The target is the host attachment protein from Algoriphagus.

Target sequence: METKENKKLGVWMDQSHAFLISCENHQASLLEEVESPVESMVRYPGETDSKIRVGSTHAASNNEIKTNHIHQEQVKRYFSLLEDKLAGYDEILLSGPGVLKTQFLKQISSNKAFSKVKVHTVDADKMTSNQLLAFVKNHFS

Starting binder: QVTIADVERLIARAREAIAEQERRGGPEAAHDTEVFQRILGFLEFLLSEMQAGDFDNAQTQYELIRSLYDRLMARVRQ

The two are predicted to dock like this:
């Protein structure tokens, strides 16, 4: 059973979704979609403010600080979900918007469970699903 | 077991959903369009593999994509 040791996974992620792409026998296919709790809580759950919300740069208010903590906790939960899904893989190709991808990489760099995992990152802000599948296949070939 | 016709029908439904979101307009519709477009792309890739004679994992791929489509459609209908 030694011939099946190197498990490879492609990950494309943004604030809303992560798409996990398996690469076995030189074939890439969608393995799983993970919905972000950040997307469902921040953008669509009916925040009814009529004005531009958090993100103003002029004043750090108590509301702004509290919103930043909630956002950071939601992102941390999102990353924890992804870590659970990535457990057991030997190589990971991480793609998506640069900022989010970098934040996730930083979190898994401090996670001992990933100390032996080869993680490669690519800037790929926008890819069609066909491009993503081909990219993952080519990277791991 | 999933057939090429099954995948083609879901492709048609995804294209129709995209057209509907484009008529609705607004930021929610724009976001939903992006997710439907990703679904469409996964379906088109699956179709091309099946047309090339590769049916390995076709059922699993179809069910996963169909589940994503169904969840998005349920959200959109609200």

Every structure and binding effect here is a computed prediction, a plausible guess rather than a measurement.

What's the predicted binding outcome of F45Y+D56S? An improvement. The starting binder has no reliable docked position, but this candidate finds one, with Y45 on its second helix resting against the target's N130 and L133. Tyrosine may suit that partly polar, partly greasy spot, while S56, in a binder loop, makes no lasting contact. The mutations arrive together, so neither gets sole credit. This becomes the parent, the best design so far, on which new candidates are built.

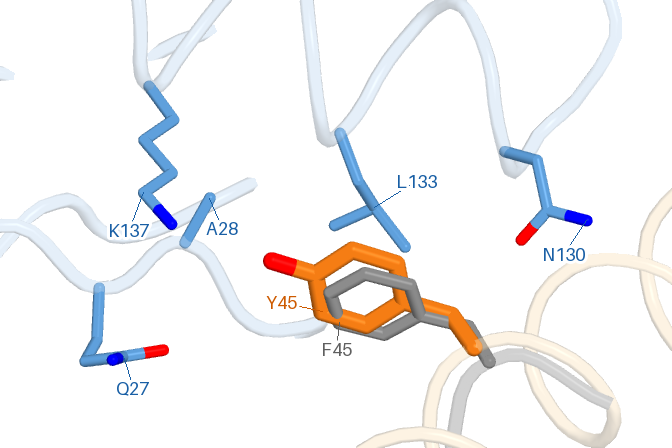
F45Y near target Q27, A28, N130, L133 and K137, with the old side chain gray, the new one orange and target residues blue. In every panel, a dashed line is a polar contact in that particular model; the description keeps to bonds found in a majority of the models.

How would you sum up the consequence of N57H? Predicted binding is essentially unaltered. This loop position trades a glancing touch on target S29 for one on Q27, and binder L68 slips off target F19. Neither loop side chain engages much, and the parent stays.

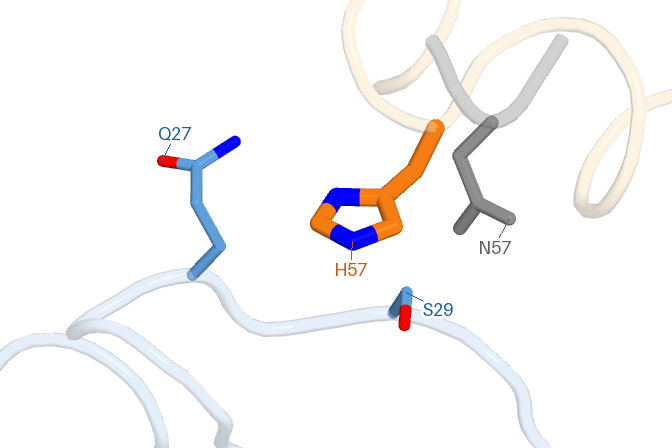
N57H beside target Q27 and S29.

How would you characterise the outcome of R71K? Predicted binding is about unchanged. On the binder's third helix, lysine keeps the positive charge and the salt bridge that arginine makes to target E33. Binder F42 loses touch with target I21 at no apparent cost, and the mutation is not kept.

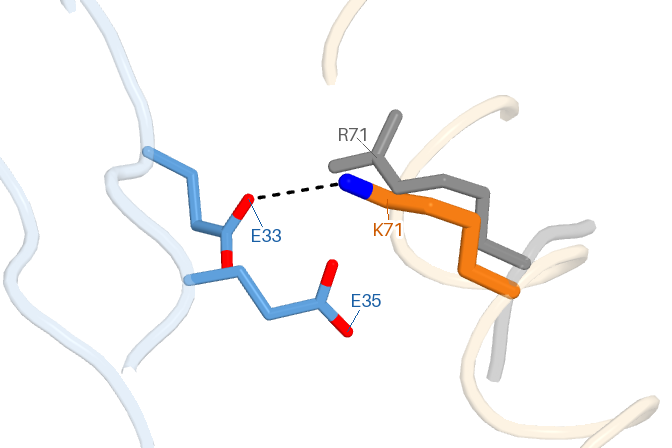
R71K with target E33 and E35.

Does binding get worse or better with L68E? Much worse, the prediction says. In the parent, this third-helix leucine lies against target F19 and E33. Glutamate puts a negative charge beside an aromatic ring and another acid, which may explain why the candidate has no dependable placement. Leucine stays.

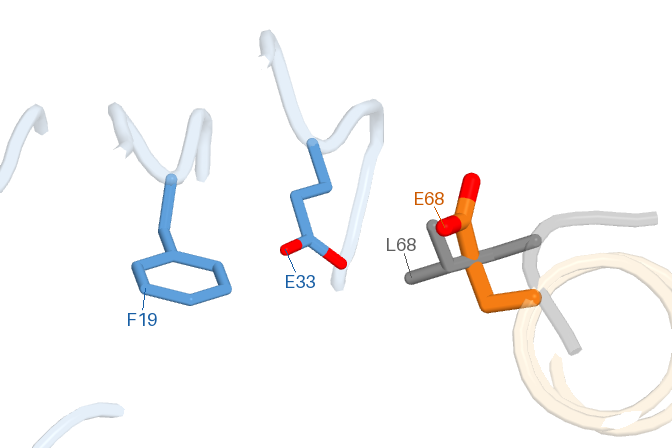
L68E with target F19 and E33.

Does E28D+F42R improve recognition of the target? No, predicted recognition worsens sharply, and docking becomes uncertain. Both positions lie on the binder's second helix. E28 forms a salt bridge with target R43, which the shorter aspartate might not reach. F42 nestles among target F19, I21, L30, S129 and L133, a largely hydrophobic patch ill suited to arginine's charge. Either could be responsible, and both are dropped.

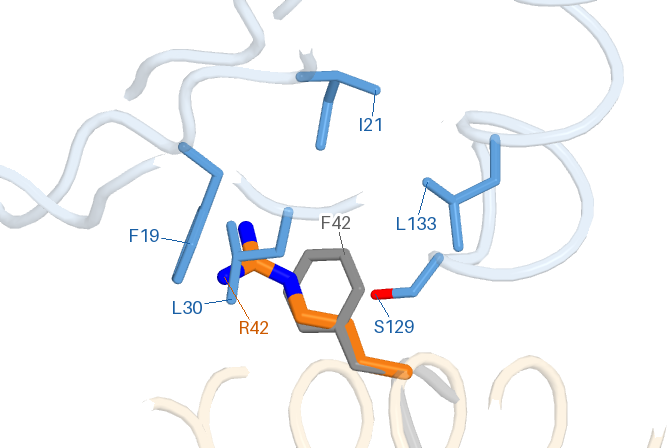
F42R laid onto the parent's pose, with target F19, I21, L30, S129 and L133.

Is R75K a stronger binder than the parent, or a weaker one? Neither; it is predicted to bind about equally. This third-helix arginine only grazes target H17, so there seems little to lose when lysine makes no steady contact. Binder L68 again leaves target F19, and the parent stands.

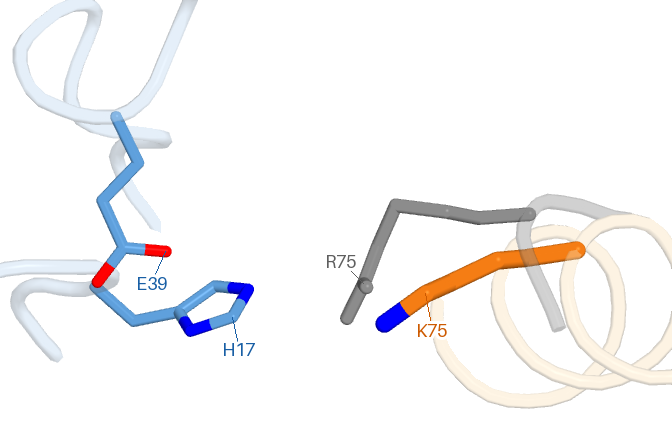
R75K near target H17 and E39.

What's the predicted outcome of E49R+R75N? No meaningful shift. On the binder's second helix, E49 skims target Q27 and A28, whereas the longer arginine lies against Q27 and hydrogen bonds to it. Position 75 swaps a faint touch on target H17 for one on E35. The new bond brings no net gain, so neither mutation is kept.

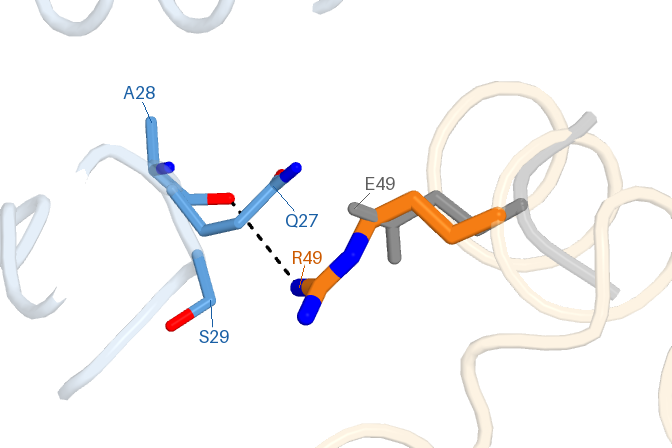
E49R with target Q27, A28 and S29.

In short, what does L64I do? It enhances predicted binding. Leucine on the binder's third helix meets target L30, while isoleucine reaches L31 too. Just as hydrophobic but branched closer to the backbone, it perhaps fits this stretch of strand more snugly. This is the new parent.

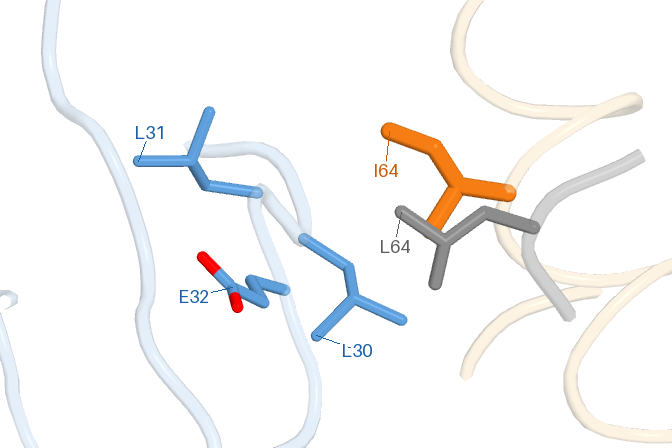
L64I against target L30, L31 and E32.

How would you describe binding with Y45H+R71Q? Badly impaired in the prediction, with no trustworthy docked position. Binder Y45 rests on target L133, and histidine offers a smaller, more polar ring. Binder R71 forms salt bridges with target E33 and E35, which neutral glutamine cannot do. The two effects can't be separated, and the parent is retained.

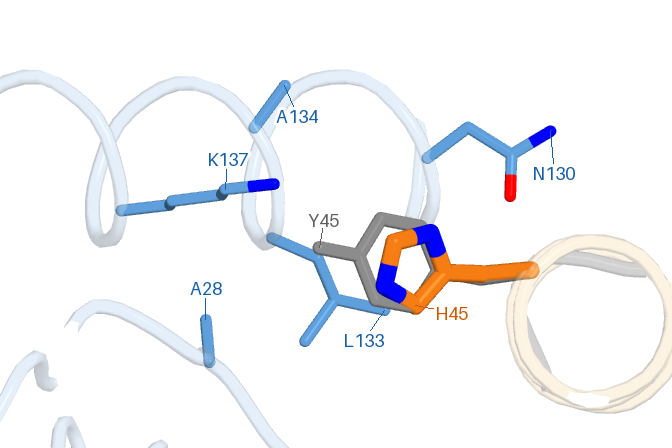
Y45H laid onto the parent's pose, with target A28, N130, L133, A134 and K137.

Can you tell whether G41L makes binding worse or better? Far worse, most likely, as the model can no longer place the binder reliably. G41, on the second helix, just brushes target S129 and N130. Glycine has no side chain, so that light touch may conceal a close approach with no room for leucine. Glycine stays.

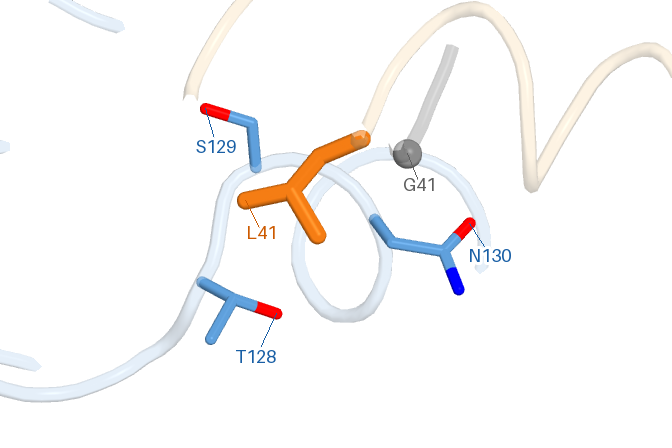
G41L facing target T128, S129 and N130.

Does G41Y confer better recognition? No, predicted recognition falls steeply, again without a settled pose. Tyrosine's hydroxyl could in principle bond to target S129 or N130, but its ring is bulky. Crowding would account for both this result and the leucine one, and the mutation is discarded.

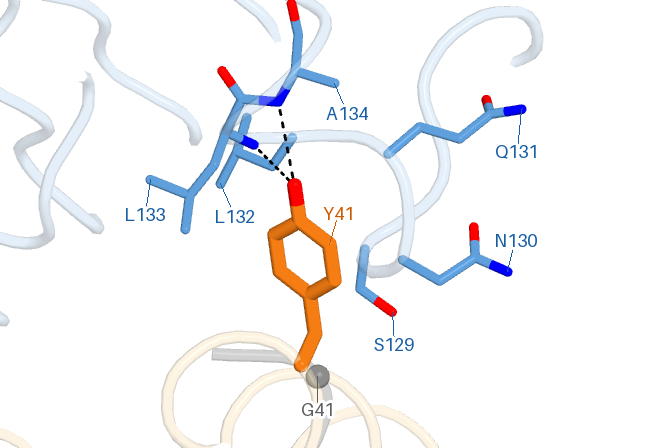
G41Y beside the target stretch from S129 to A134.

Which better describes F42Y, a stronger binder or a weaker one? A much stronger one, by prediction. Tyrosine keeps phenylalanine's contacts with target L30, S129 and L133 but gives up F19 and I21. It now lies against target E33 and hydrogen bonds to it, and also makes a backbone hydrogen bond with S129.

The neighbours rearrange too: binder R38 leaves target W12 and takes over from R71 as the salt-bridge partner of E33. The likely lesson is that a greasy patch with an acid at its rim suits a ring tipped with a hydroxyl. This becomes the parent.

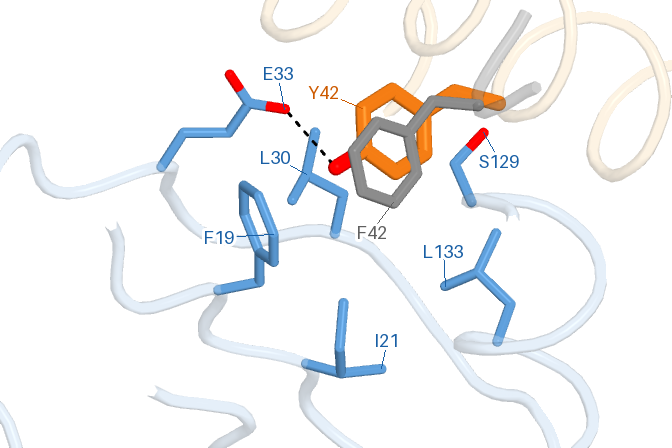
F42Y among target F19, I21, L30, E33, S129 and L133.

What's the computed outcome of Y42F+S48E+R71K? A large reduction. Binder F42 regains target F19 but loses the hydrogen bonds with E33 and S129. Binder R38 leaves E33 for target W12 and the backbone of M127. K71 forms salt bridges with target E33 and E35 where R71 had no steady partner, and second-helix position 48 stays clear of the target either way. Given the previous candidate, the missing hydroxyl is the main suspect, though it is not isolated here. All three mutations are dropped.

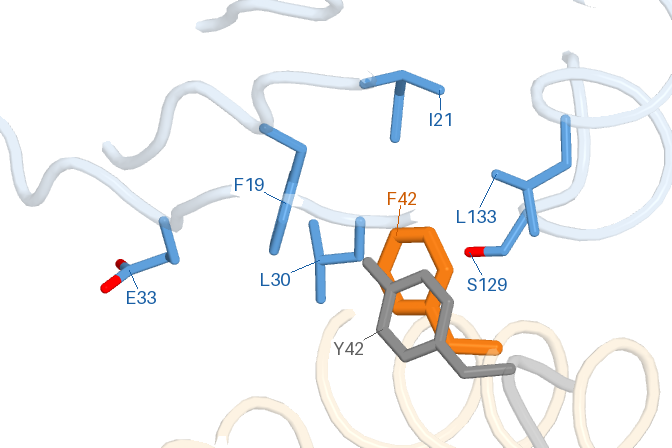
Y42F among target F19, I21, L30, E33, S129 and L133.

How would you summarise A29G+V35A+N57H? Predicted binding is enhanced. Positions 29 and 35, on the binder's second helix, have no lasting target contact before or after. H57 keeps the hydrogen bond that N57 now makes to target S29, and its ring also settles against Q27 and S29. That could help, but N57H alone made no difference in an earlier parent, so the credit remains unassigned. All three carry forward.

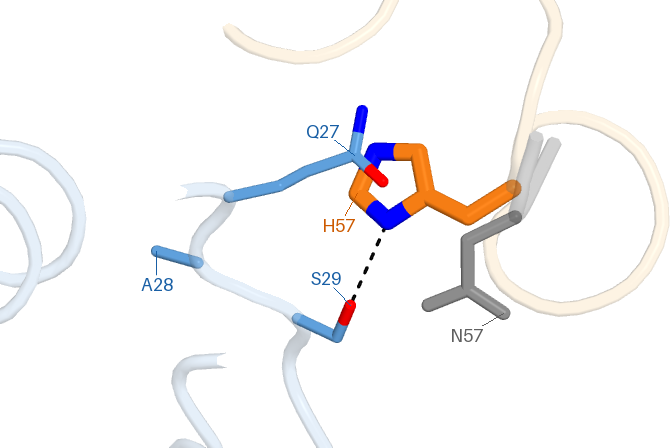
N57H with target Q27, A28 and S29.

How would you characterise G41N+L68F? Predicted binding is severely impaired, with no reliable pose. Asparagine is polar, but still adds bulk where binder G41 skirts target S129 and N130. Phenylalanine puts a larger, rigid group where binder L68 meets target E33. Crowding fits the other results at position 41, though either mutation could contribute, and neither is kept.

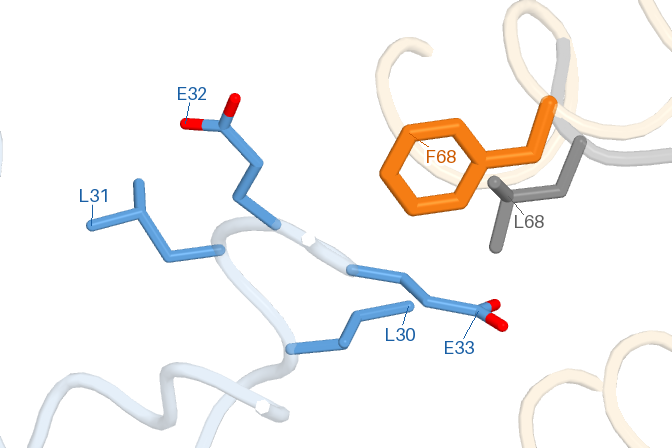
L68F alongside target L30, L31, E32 and E33.

Is binding worse or better with E49Q? Worse, according to the model. Glutamine removes a charge with little change in size, and grazes only target Q27 where glutamate also grazes A28. Elsewhere, binder Y42 loses target L133, and H57 loses its Q27 contact and its hydrogen bond to S29. The local contacts don't explain this wider loosening, and since E49R+R75N was tolerated earlier, the acid may not be essential. The parent stays.

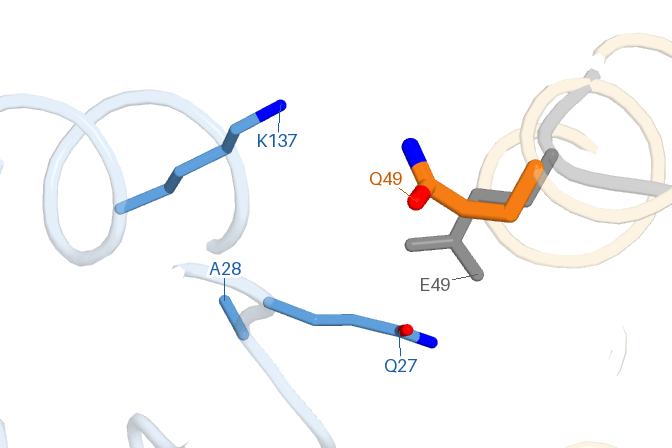
E49Q near target Q27, A28 and K137.

The best design overall combines A29G+V35A+F42Y+F45Y+D56S+N57H+L64I. It is predicted to bind far better than the start, with a confidently modelled interface.

Final binder: QVTIADVERLIARAREAIAEQERRGGPEGAHDTEAFQRILGYLEYLLSEMQAGDFSHAQTQYEIIRSLYDRLMARVRQ

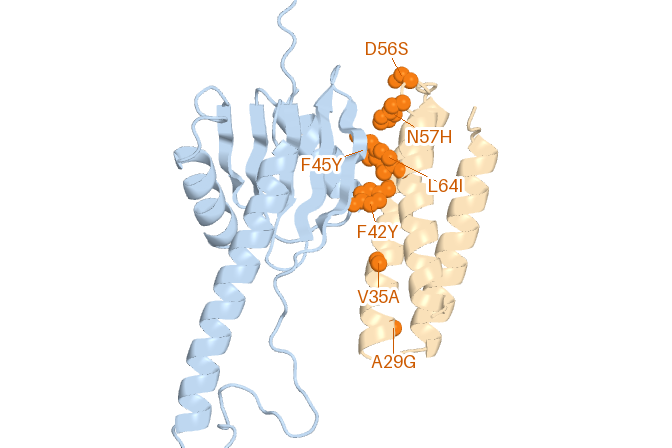
The whole final complex, with the target pale blue, the binder pale orange and side chains that differ from the start as orange spheres.

So what does this target want? The predictions favor a binder that covers the hydrophobic patch around target L30 and L133 while satisfying its polar rim. On the second helix, that means tyrosine at 42, hydrogen bonding with target E33 and S129, and another at 45, lying on N130, L133 and A134. Binder R38 rests on target F19 and pairs with E33, while binder E34 pairs with target K126.

On the third helix, they favor medium-sized hydrophobic side chains: I64 against target L30, and L68 against E33. Polar groups complete the modelled edge, with binder Q61 bonding to the backbone of target L30, H57 to S29, and D54 and S56 to Q27, though most of these are not tested individually.

The predictions argue against bulk at binder position 41, an acid at 68, losing the hydroxyl at 42 and glutamine at 49. Arginine at 42, histidine at 45 and phenylalanine at 68 also look risky, although each is seen only alongside another mutation.